Substitution notes for a minibinder against a bacterial very short patch repair endonuclease

The target is a bacterial very short patch repair endonuclease; the chain shown may be one domain of it.

Target sequence: MYLSMDKFTPKQRSYIMSRIRGKNTKPELLVFRELRKKGIHFQKHYKVTGRPDVAFPRKKVAVFINGEFWHGRRFSKIKDRLPEFWKNKLERNIKRDRKNYRSLRKDGWKVISIWDTDLKKDIDKQLDKIMEAINTDTQRQKEKLPHLPSHASKKEI

Starting binder sequence: DERVRAAYNKLGAYARELLRMIPSGSRRLRREGFRFVEEEAVELAAEYGVSDEDLERVLARLRRMFQ

The predicted pose of the binder on its target:
């Protein structure tokens, strides 16, 4: 879908942009709510490569919350049953995701990909992955500043 | 006109194929699957110069398939 937008009407462009990455899906809203409960400040749908669902730009942590079925976790198991049209489309999405993640990592981002089904099974485990990522870089020293508290000292911001 | 109608009829056939692959009872997967159909419908509209009004009519029809 990263074709030139020049051939689309403004309404068509709006449709495409709103649909390229689903926004505020149920799994996303669950993660947003849990992070807010912990007082963790984050950016939603941040404008960087791949447009991660959750981002911590100063810490360079990007989080993608992906649907298992349509983002191809099981693609190798189902690909031979898919009509050719949909097989190609899912394969393109998988390749695009890999390219975006590689690009972000090259730019110094830690990329966390969470499957919606894993989130449903154990949200705390998935949140722990996010918490580990934001606390393991050199930014830990900055977290002692008045505006960057540790996990235990946050005022639920 | 006739080429536009044929293209959207074929997309409808692809949409029915996709619905057969979605596990029974999963409204969420149907909504997610419809987004792929939406994407293709918009691409066809740009390719053939379909008006936004006609695109909305086509999308409404296709969305009903995924209810």
């Amino acid at each position: 879908m990263y074709l030139s937008m020049d051939k689309f009407t403004p309404k068509q462009r709006s449709y495409i942009m709103s649909r390229i990455r689903g926004k505020n899906t149920k799994p996303e809203l669950l993660v947003f709510r849990e992070l807010r409960k912990k007082g963790i400040h984050f950016q939603k749908h941040y404008k960087v490569t791949g447009r991660p669902d959750v981002a911590f730009p100063r810490k360079k942590v990007a989080v993608f919350i992906n649907g298992e079925f349509w983002h191809g976790r099981r693609f190798s198991k189902i690909k031979d049953r898919l009509p050719e049209f949909w097989k190609n489309k899912l394969e393109r999405n998988i390749k695009r995701d890999r390219k975006n993640y590689r690009s972000l990592r090259k730019d110094g981002w830690k990329v966390i990909s969470i499957w919606d089904t894993d989130l449903k099974k154990d949200i705390d485990k998935q949140l722990d992955k996010i918490m580990e990522a934001i606390n393991t870089d050199t930014q830990r020293q900055k977290e002692k500043l008045p505006h960057l508290p540790s996990h235990a000292s946050k005022k639920e911001i | 006109d006739e080429r536009v109608r044929a293209a959207y009829n074929k997309l409808g056939a692809y949409a029915r194929e996709l619905l057969r692959m979605i596990p029974s009872g999963s409204r969420r997967l149907r909504r997610e699957g419809f987004r792929f159909v939406e994407e293709e419908a918009v691409e066809l509209a740009a390719e053939y110069g379909v008006s936004d009004e006609d695109l909305e009519r086509v999308l409404a029809r296709l969305r009903r398939m995924f209810q």

All structures here, and every gain or loss in binding, are computational estimates rather than measurements.

1. The L29F + R31K + E39T variant — predicted to bind the target worse, and dropped. In the parent, L29, in the loop between binder helices 1 and 2, packs against target F69. R31, early in helix 2, sits near the like-charged target K26, and E39, further along that helix, forms a salt bridge with target K89. The model does not place the new side chains reliably. Threonine has no charge to offer K89, which may contribute to the loss, but the three substitutions are not separated.

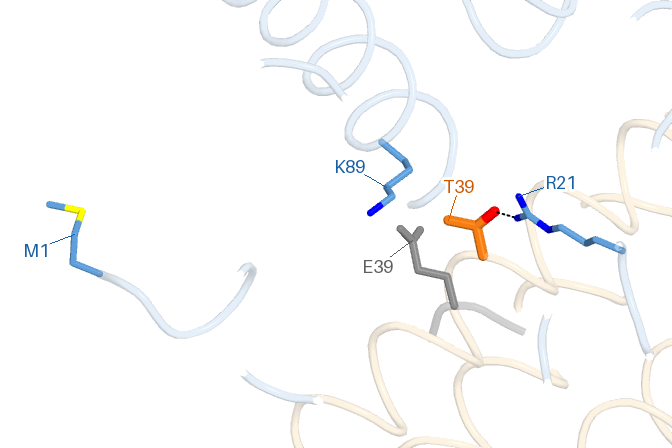
Close-up of E39T with target residues M1, R21 and K89; the old side chain is gray, the new one orange and the target blue. Here and below, any dashes link polar atoms that lie close in one sampled model; the text follows the consensus of the predictions, so the two can differ.

2. Against the running best, Y14V + E32S likely loses on binding, and by a wide margin. Y14, in helix 1, lies against target F85 and W86, and its backbone hydrogen-bonds to W86. E32, in helix 2, packs on target W70 with the like-charged D116 nearby. The variant's own contacts cannot be read with confidence. Serine is smaller than glutamate and probably covers less of W70; the share of the loss due to Y14V is unknown. The parent stays unchanged.

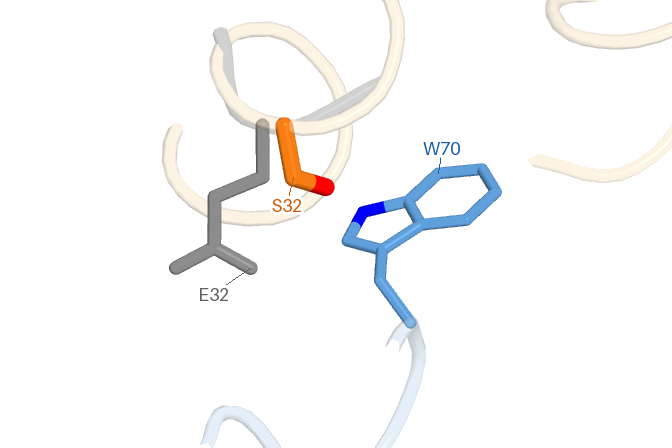
Close-up of E32S beside target W70, with the variant laid onto the parent's pose.

3. Affinity for the target after Y14E + R35Q: predicted to be improved. E14 keeps the packing on target F85 and W86 and the backbone hydrogen bond to W86. R35, in helix 2, sat near the like-charged target R19; Q35 makes no steady contact. The pose shifts: K10 and L11 now reach F85, and L11 also meets W86, while I22 leaves W70, V42 leaves Q12 and R28 loses its salt bridge with D116. Relief of the repulsion at R19 is one plausible reason, though the pair was tested together. Both substitutions enter the parent.

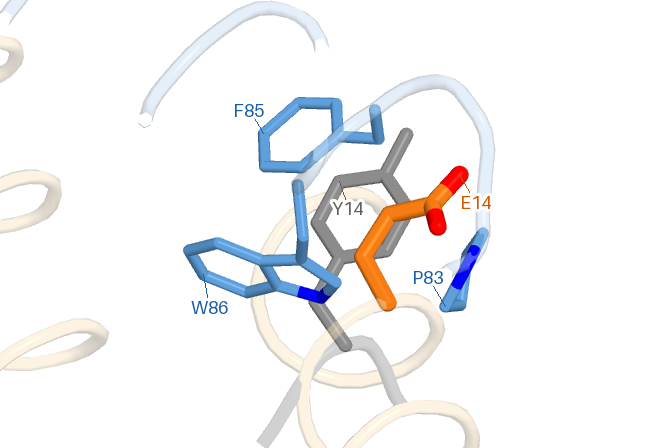
Close-up of Y14E with target residues P83, F85 and W86.

4. Binding after M21D + E38R + D52P is predicted to be much weaker. M21, near the end of helix 1, packs on target R81, L82 and P83. E38 in helix 2 and D52 in helix 3 have no steady target contact in the current parent. The variant's interface is not modelled reliably. A short, charged aspartate is probably a poor substitute for methionine beside L82 and P83, but the other two substitutions may also matter. None is kept.

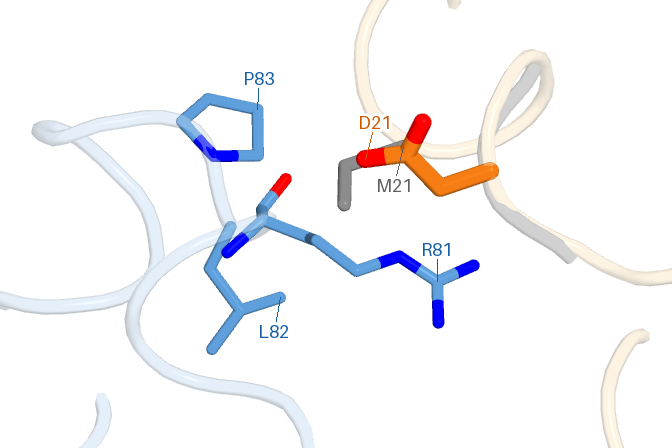
Close-up of M21D with target residues R81, L82 and P83, the variant laid onto the parent's pose.

5. The K10P + E14R + E39D variant of this binder is, by prediction, a weaker binder than the running best. In helix 1, P10 loses K10's packing on target F85, and neighboring L11 loses F85 as well. R14 retains every contact listed for E14. In helix 2, D39 still pairs with target K89, but E39's salt bridge with R96 and hydrogen bond to N93 are gone. Aspartate is shorter than glutamate, which may explain that lost reach. The parent is retained.

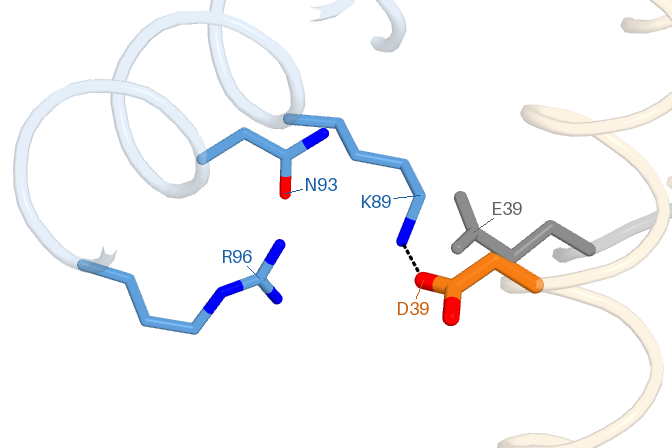
Close-up of E39D with target residues K89, N93 and R96.

6. With E32Y + V37I + E38R, the predicted association of this binder with the target seems to deteriorate badly. All three positions are in helix 2. E32 packs on target W70, its backbone hydrogen-bonds to W70, and its charge lies near that of D116. V37 packs on target W86, whereas E38 has no steady contact. The new side chains are not confidently placed, so the contacts do not explain the size of the loss or say which substitution drives it. The parent carries on.

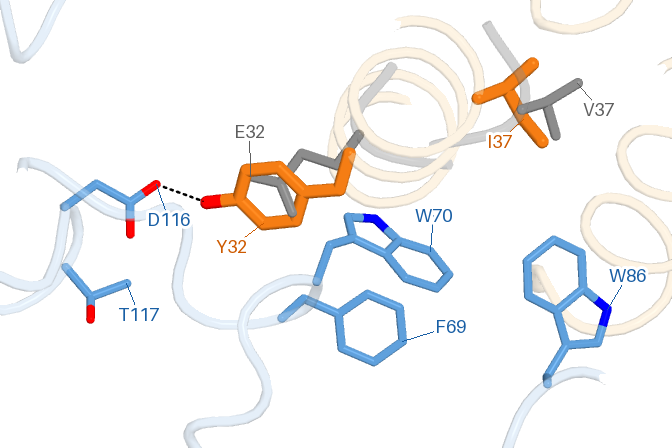
Close-up of E32Y and V37I with target residues F69, W70, W86, D116 and T117.

7. The E14W + A46Q variant — predicted to bind the target worse, and dropped. W14 still packs on target F85 and W86 and keeps the backbone hydrogen bond to W86. In helix 2, A46 only grazes target F8 and Q12, while Q46 packs more firmly on F8. Yet the pose shifts, K10 and L11 both lose F85, and E40 loses W86. The two bulkier side chains may disturb their surroundings, and the local gain at F8 does not make up for it.

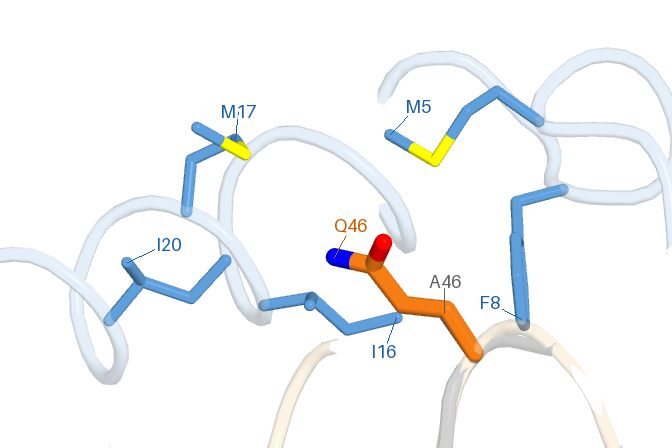
Close-up of A46Q with target residues M5, F8, I16, M17 and I20, the old binder laid onto the new pose.

8. Against the running best, M21Q + L29Y + E38Q likely loses on binding, by a large margin. M21 packs on target R81, L82 and P83; L29, in the loop, packs on target F69; E38 has no steady target partner. The variant's contacts are not resolved with any confidence. Glutamine is more polar than methionine and probably suits L82 and P83 less well, but the effect of L29Y cannot be separated from it. The parent is unchanged.

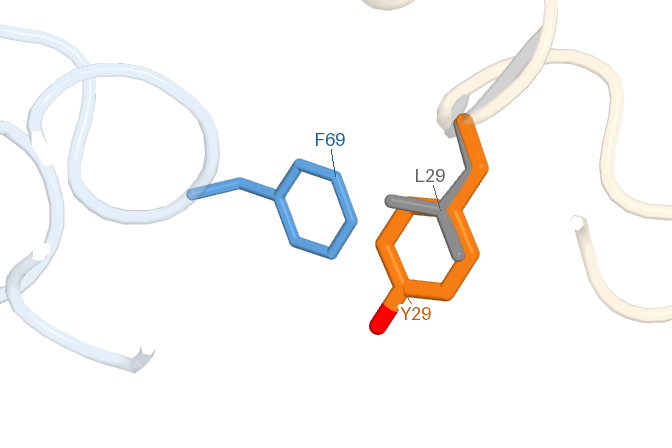
Close-up of L29Y beside target F69, the variant laid onto the parent's pose.

9. Affinity for the target after R28E + L29F + E40D: predicted to be greatly reduced. R28 and L29 are in the loop; R28 has no steady contact, and L29 packs on target F69. E40, in helix 2, packs on target F85, W86 and K89 and forms salt bridges with K89 and R92. Aspartate keeps the negative charge but is shorter, so it may not serve all these partners. The variant's pose is too uncertain to check this. The substitutions are discarded.

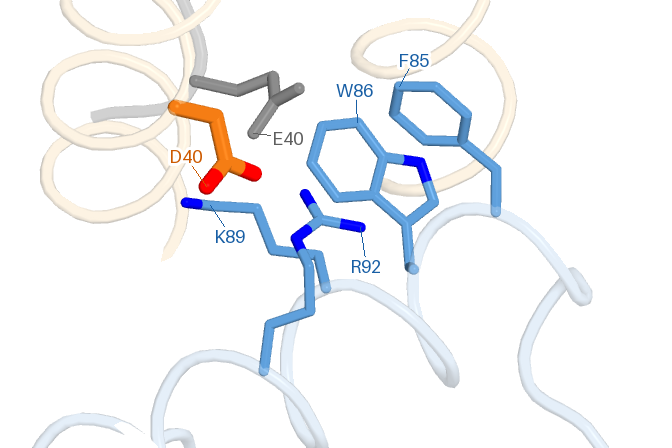
Close-up of E40D with target residues F85, W86, K89 and R92, the variant laid onto the parent's pose.

10. Binding after K10Y + E14G is predicted to be far weaker. Both positions are in helix 1: K10 packs on target F85, and E14 packs on F85 and W86 while its backbone hydrogen-bonds to W86. Glycine has no side chain to lay against those two aromatics, a likely part of the loss. The model gives no trustworthy view of the new contacts, and K10Y may contribute too. The parent remains.

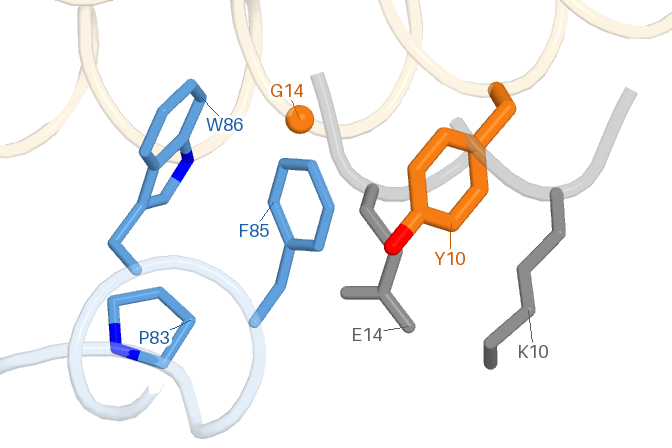
Close-up of E14G and K10Y with target residues P83, F85 and W86.

11. The Y8F + K10R + Q35N variant of this binder is, by prediction, a stronger binder than the running best. R10 packs on target F85 just as K10 did, and it keeps the positive charge. Position 8, in helix 1, has no steady target contact before or after the substitution, and neither does position 35, in helix 2. The listed contacts therefore do not explain the gain, and it cannot be assigned to one substitution. All three are carried forward.

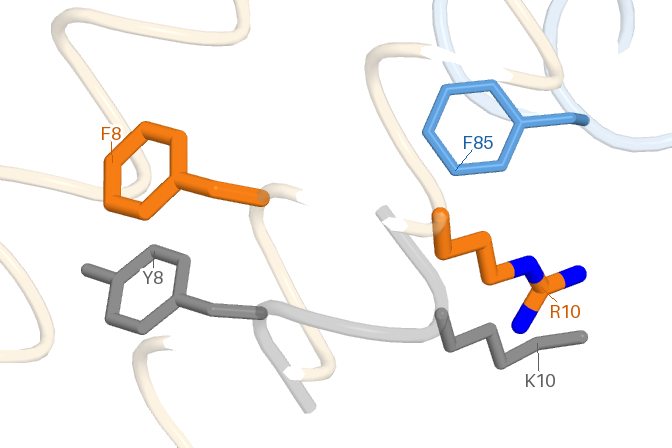
Close-up of K10R and Y8F with target residue F85.

12. With L11I + V37F, the predicted association of this binder with the target seems to deteriorate sharply. L11, in helix 1, packs on target F85 and W86; V37, in helix 2, packs on W86. Both replacements are still hydrophobic, so the loss suggests that side-chain size and shape matter here, not greasiness alone. Their modelled positions are unreliable, and the pair is not separated. The parent keeps L11 and V37.

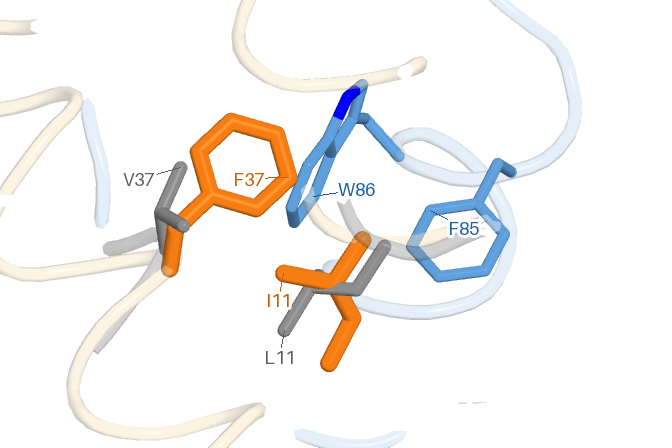
Close-up of L11I and V37F with target residues F85 and W86, the variant laid onto the parent's pose.

13. The I22L + G33D variant — predicted to bind the target better, and kept. I22, in the loop, had only a slight touch on target W70, and L22 has no steady contact. G33, early in helix 2, also grazed W70, but D33 hydrogen-bonds to it. Elsewhere, L11 and F36 lose W86, and E32 loses W70. The new polar contact, impossible for a glycine side chain, is a plausible source of the gain, with I22L's share unknown.

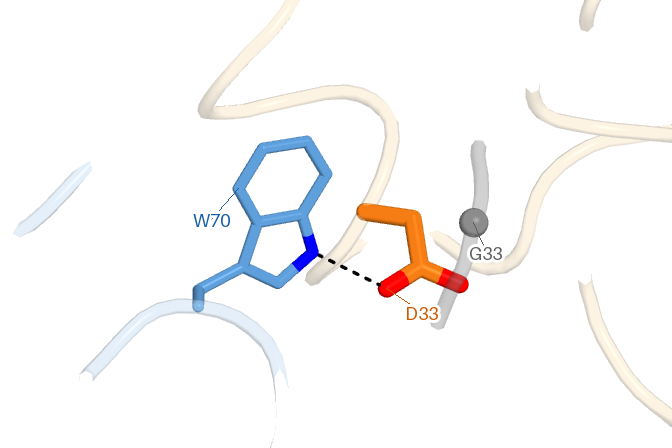
Close-up of G33D beside target W70.

14. Against the running best, E40K + E43M likely loses on binding, and heavily. Both residues are in helix 2. E40 packs on target F85 and forms salt bridges with K89 and R92; E43 packs on target F8 and pairs with K89. Lysine would bring like charge towards K89 and R92, and methionine cannot form a salt bridge at all, so lost charge pairing is the likely reason. The variant's interface is not confidently modelled. Both glutamates stay in the parent.

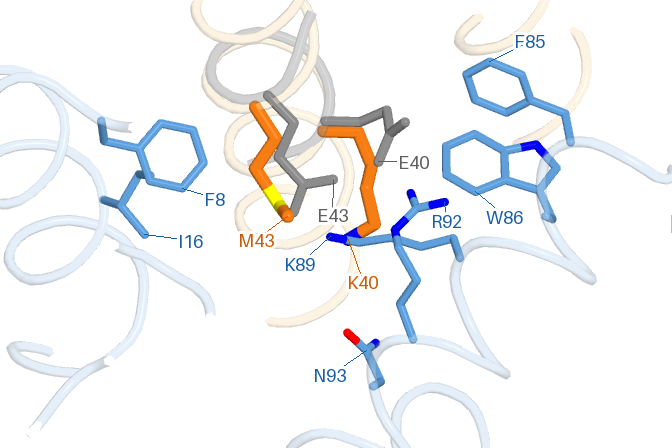
Close-up of E43M and E40K with target residues F8, I16, F85, W86, K89, R92 and N93, the variant laid onto the parent's pose.

15. Affinity for the target after R16I + N35Q + E56Q: predicted to be improved. N35 only brushed target I20; Q35 packs on R21, and its side chain hydrogen-bonds to the backbone of G22. Position 16, in helix 1, stays without steady contact, and Q56, in helix 3, lightly touches R19. As the pose shifts, E38 gains I20, E39 gains M17 and E40 gains packing on K89, while R10 loses F85 and E43 loses F8 and K89. Glutamine's extra length probably helps at position 35, though the gain belongs to the set. All three are kept.

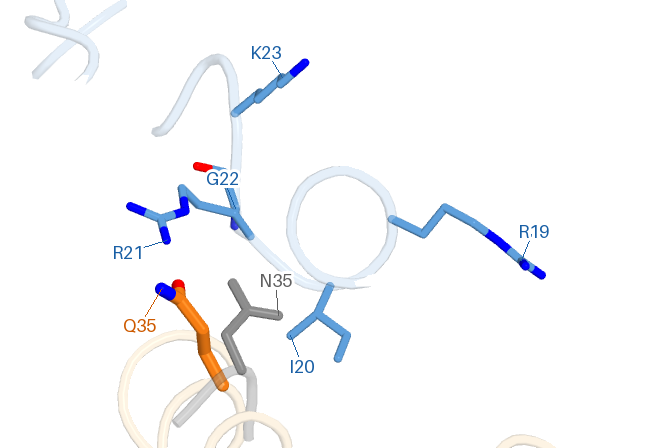
Close-up of N35Q with target residues R19, I20, R21, G22 and K23.

16. Binding after E14Q + D33A is predicted to be much weaker. Q14 retains E14's packing on target F85 and W86 and its backbone hydrogen bond to W86. A33 loses both the hydrogen bond to W70 and the packing on it, as alanine has no polar group in its side chain. The pose moves: L11 gains W86, Q35 gains W70 and F36 gains F69, but L18 leaves W70, E38 leaves I20 and E39 leaves M17. The lost polar contact at W70 is a likely contributor. The parent stands.

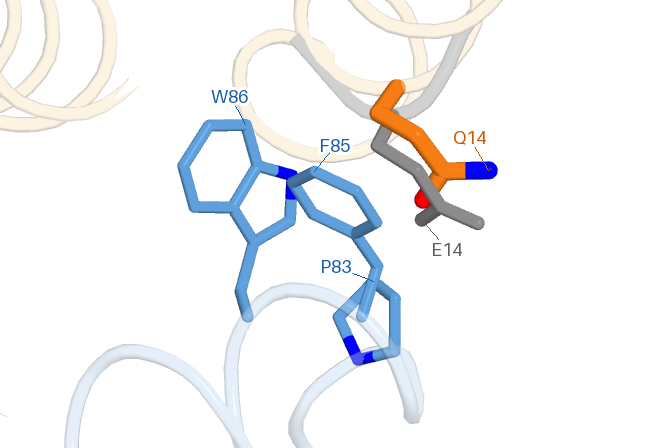
Close-up of E14Q with target residues P83, F85 and W86.

The best design overall is the variant from paragraph 15, predicted to bind far more strongly than the starting binder. It carries Y8F, K10R, Y14E, R16I, I22L, G33D, R35Q and E56Q.

Final binder sequence: DERVRAAFNRLGAEAIELLRMLPSGSRRLRREDFQFVEEEAVELAAEYGVSDEDLQRVLARLRRMFQ

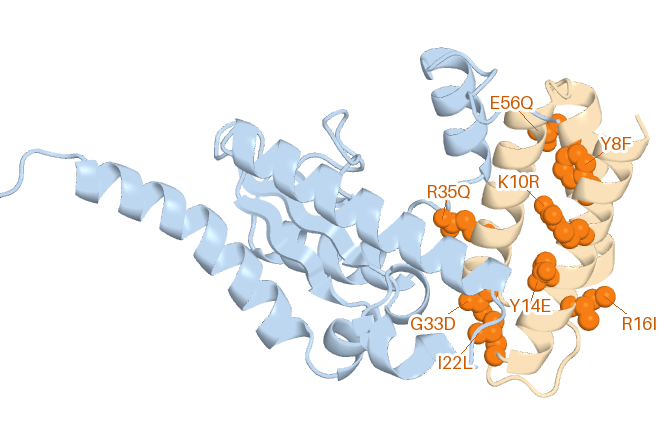
The whole final complex, with the target pale blue, the binder pale orange and the side chains that differ from the start shown as orange spheres.

What the predictions favor is a binder that covers the target's aromatic patch and answers its basic helix. On helix 1, L11, L18 and M21 supply hydrophobic packing against F85, W70 and W86, and L82 and P83. Polar replacements of M21 and the isoleucine swap at L11 appear only in losing sets. Glutamate is the favored residue at position 14, but most replacements keep its listed contacts, so the reason is open. On helix 2, V37 packs on W86, and both a slightly larger and an aromatic replacement sit in losing sets. D33 offers W70 a hydrogen bond, and Q35 reaches R21 and G22. E39, E40 and E43 provide negative charge for K89, R92 and R13; shortening, neutralizing or reversing these side chains is best avoided, since each such change tried falls in a losing set. Aromatic replacements of loop residue L29 also fare poorly. Because substitutions were always tested in groups, these are preferences to test one at a time, not settled rules.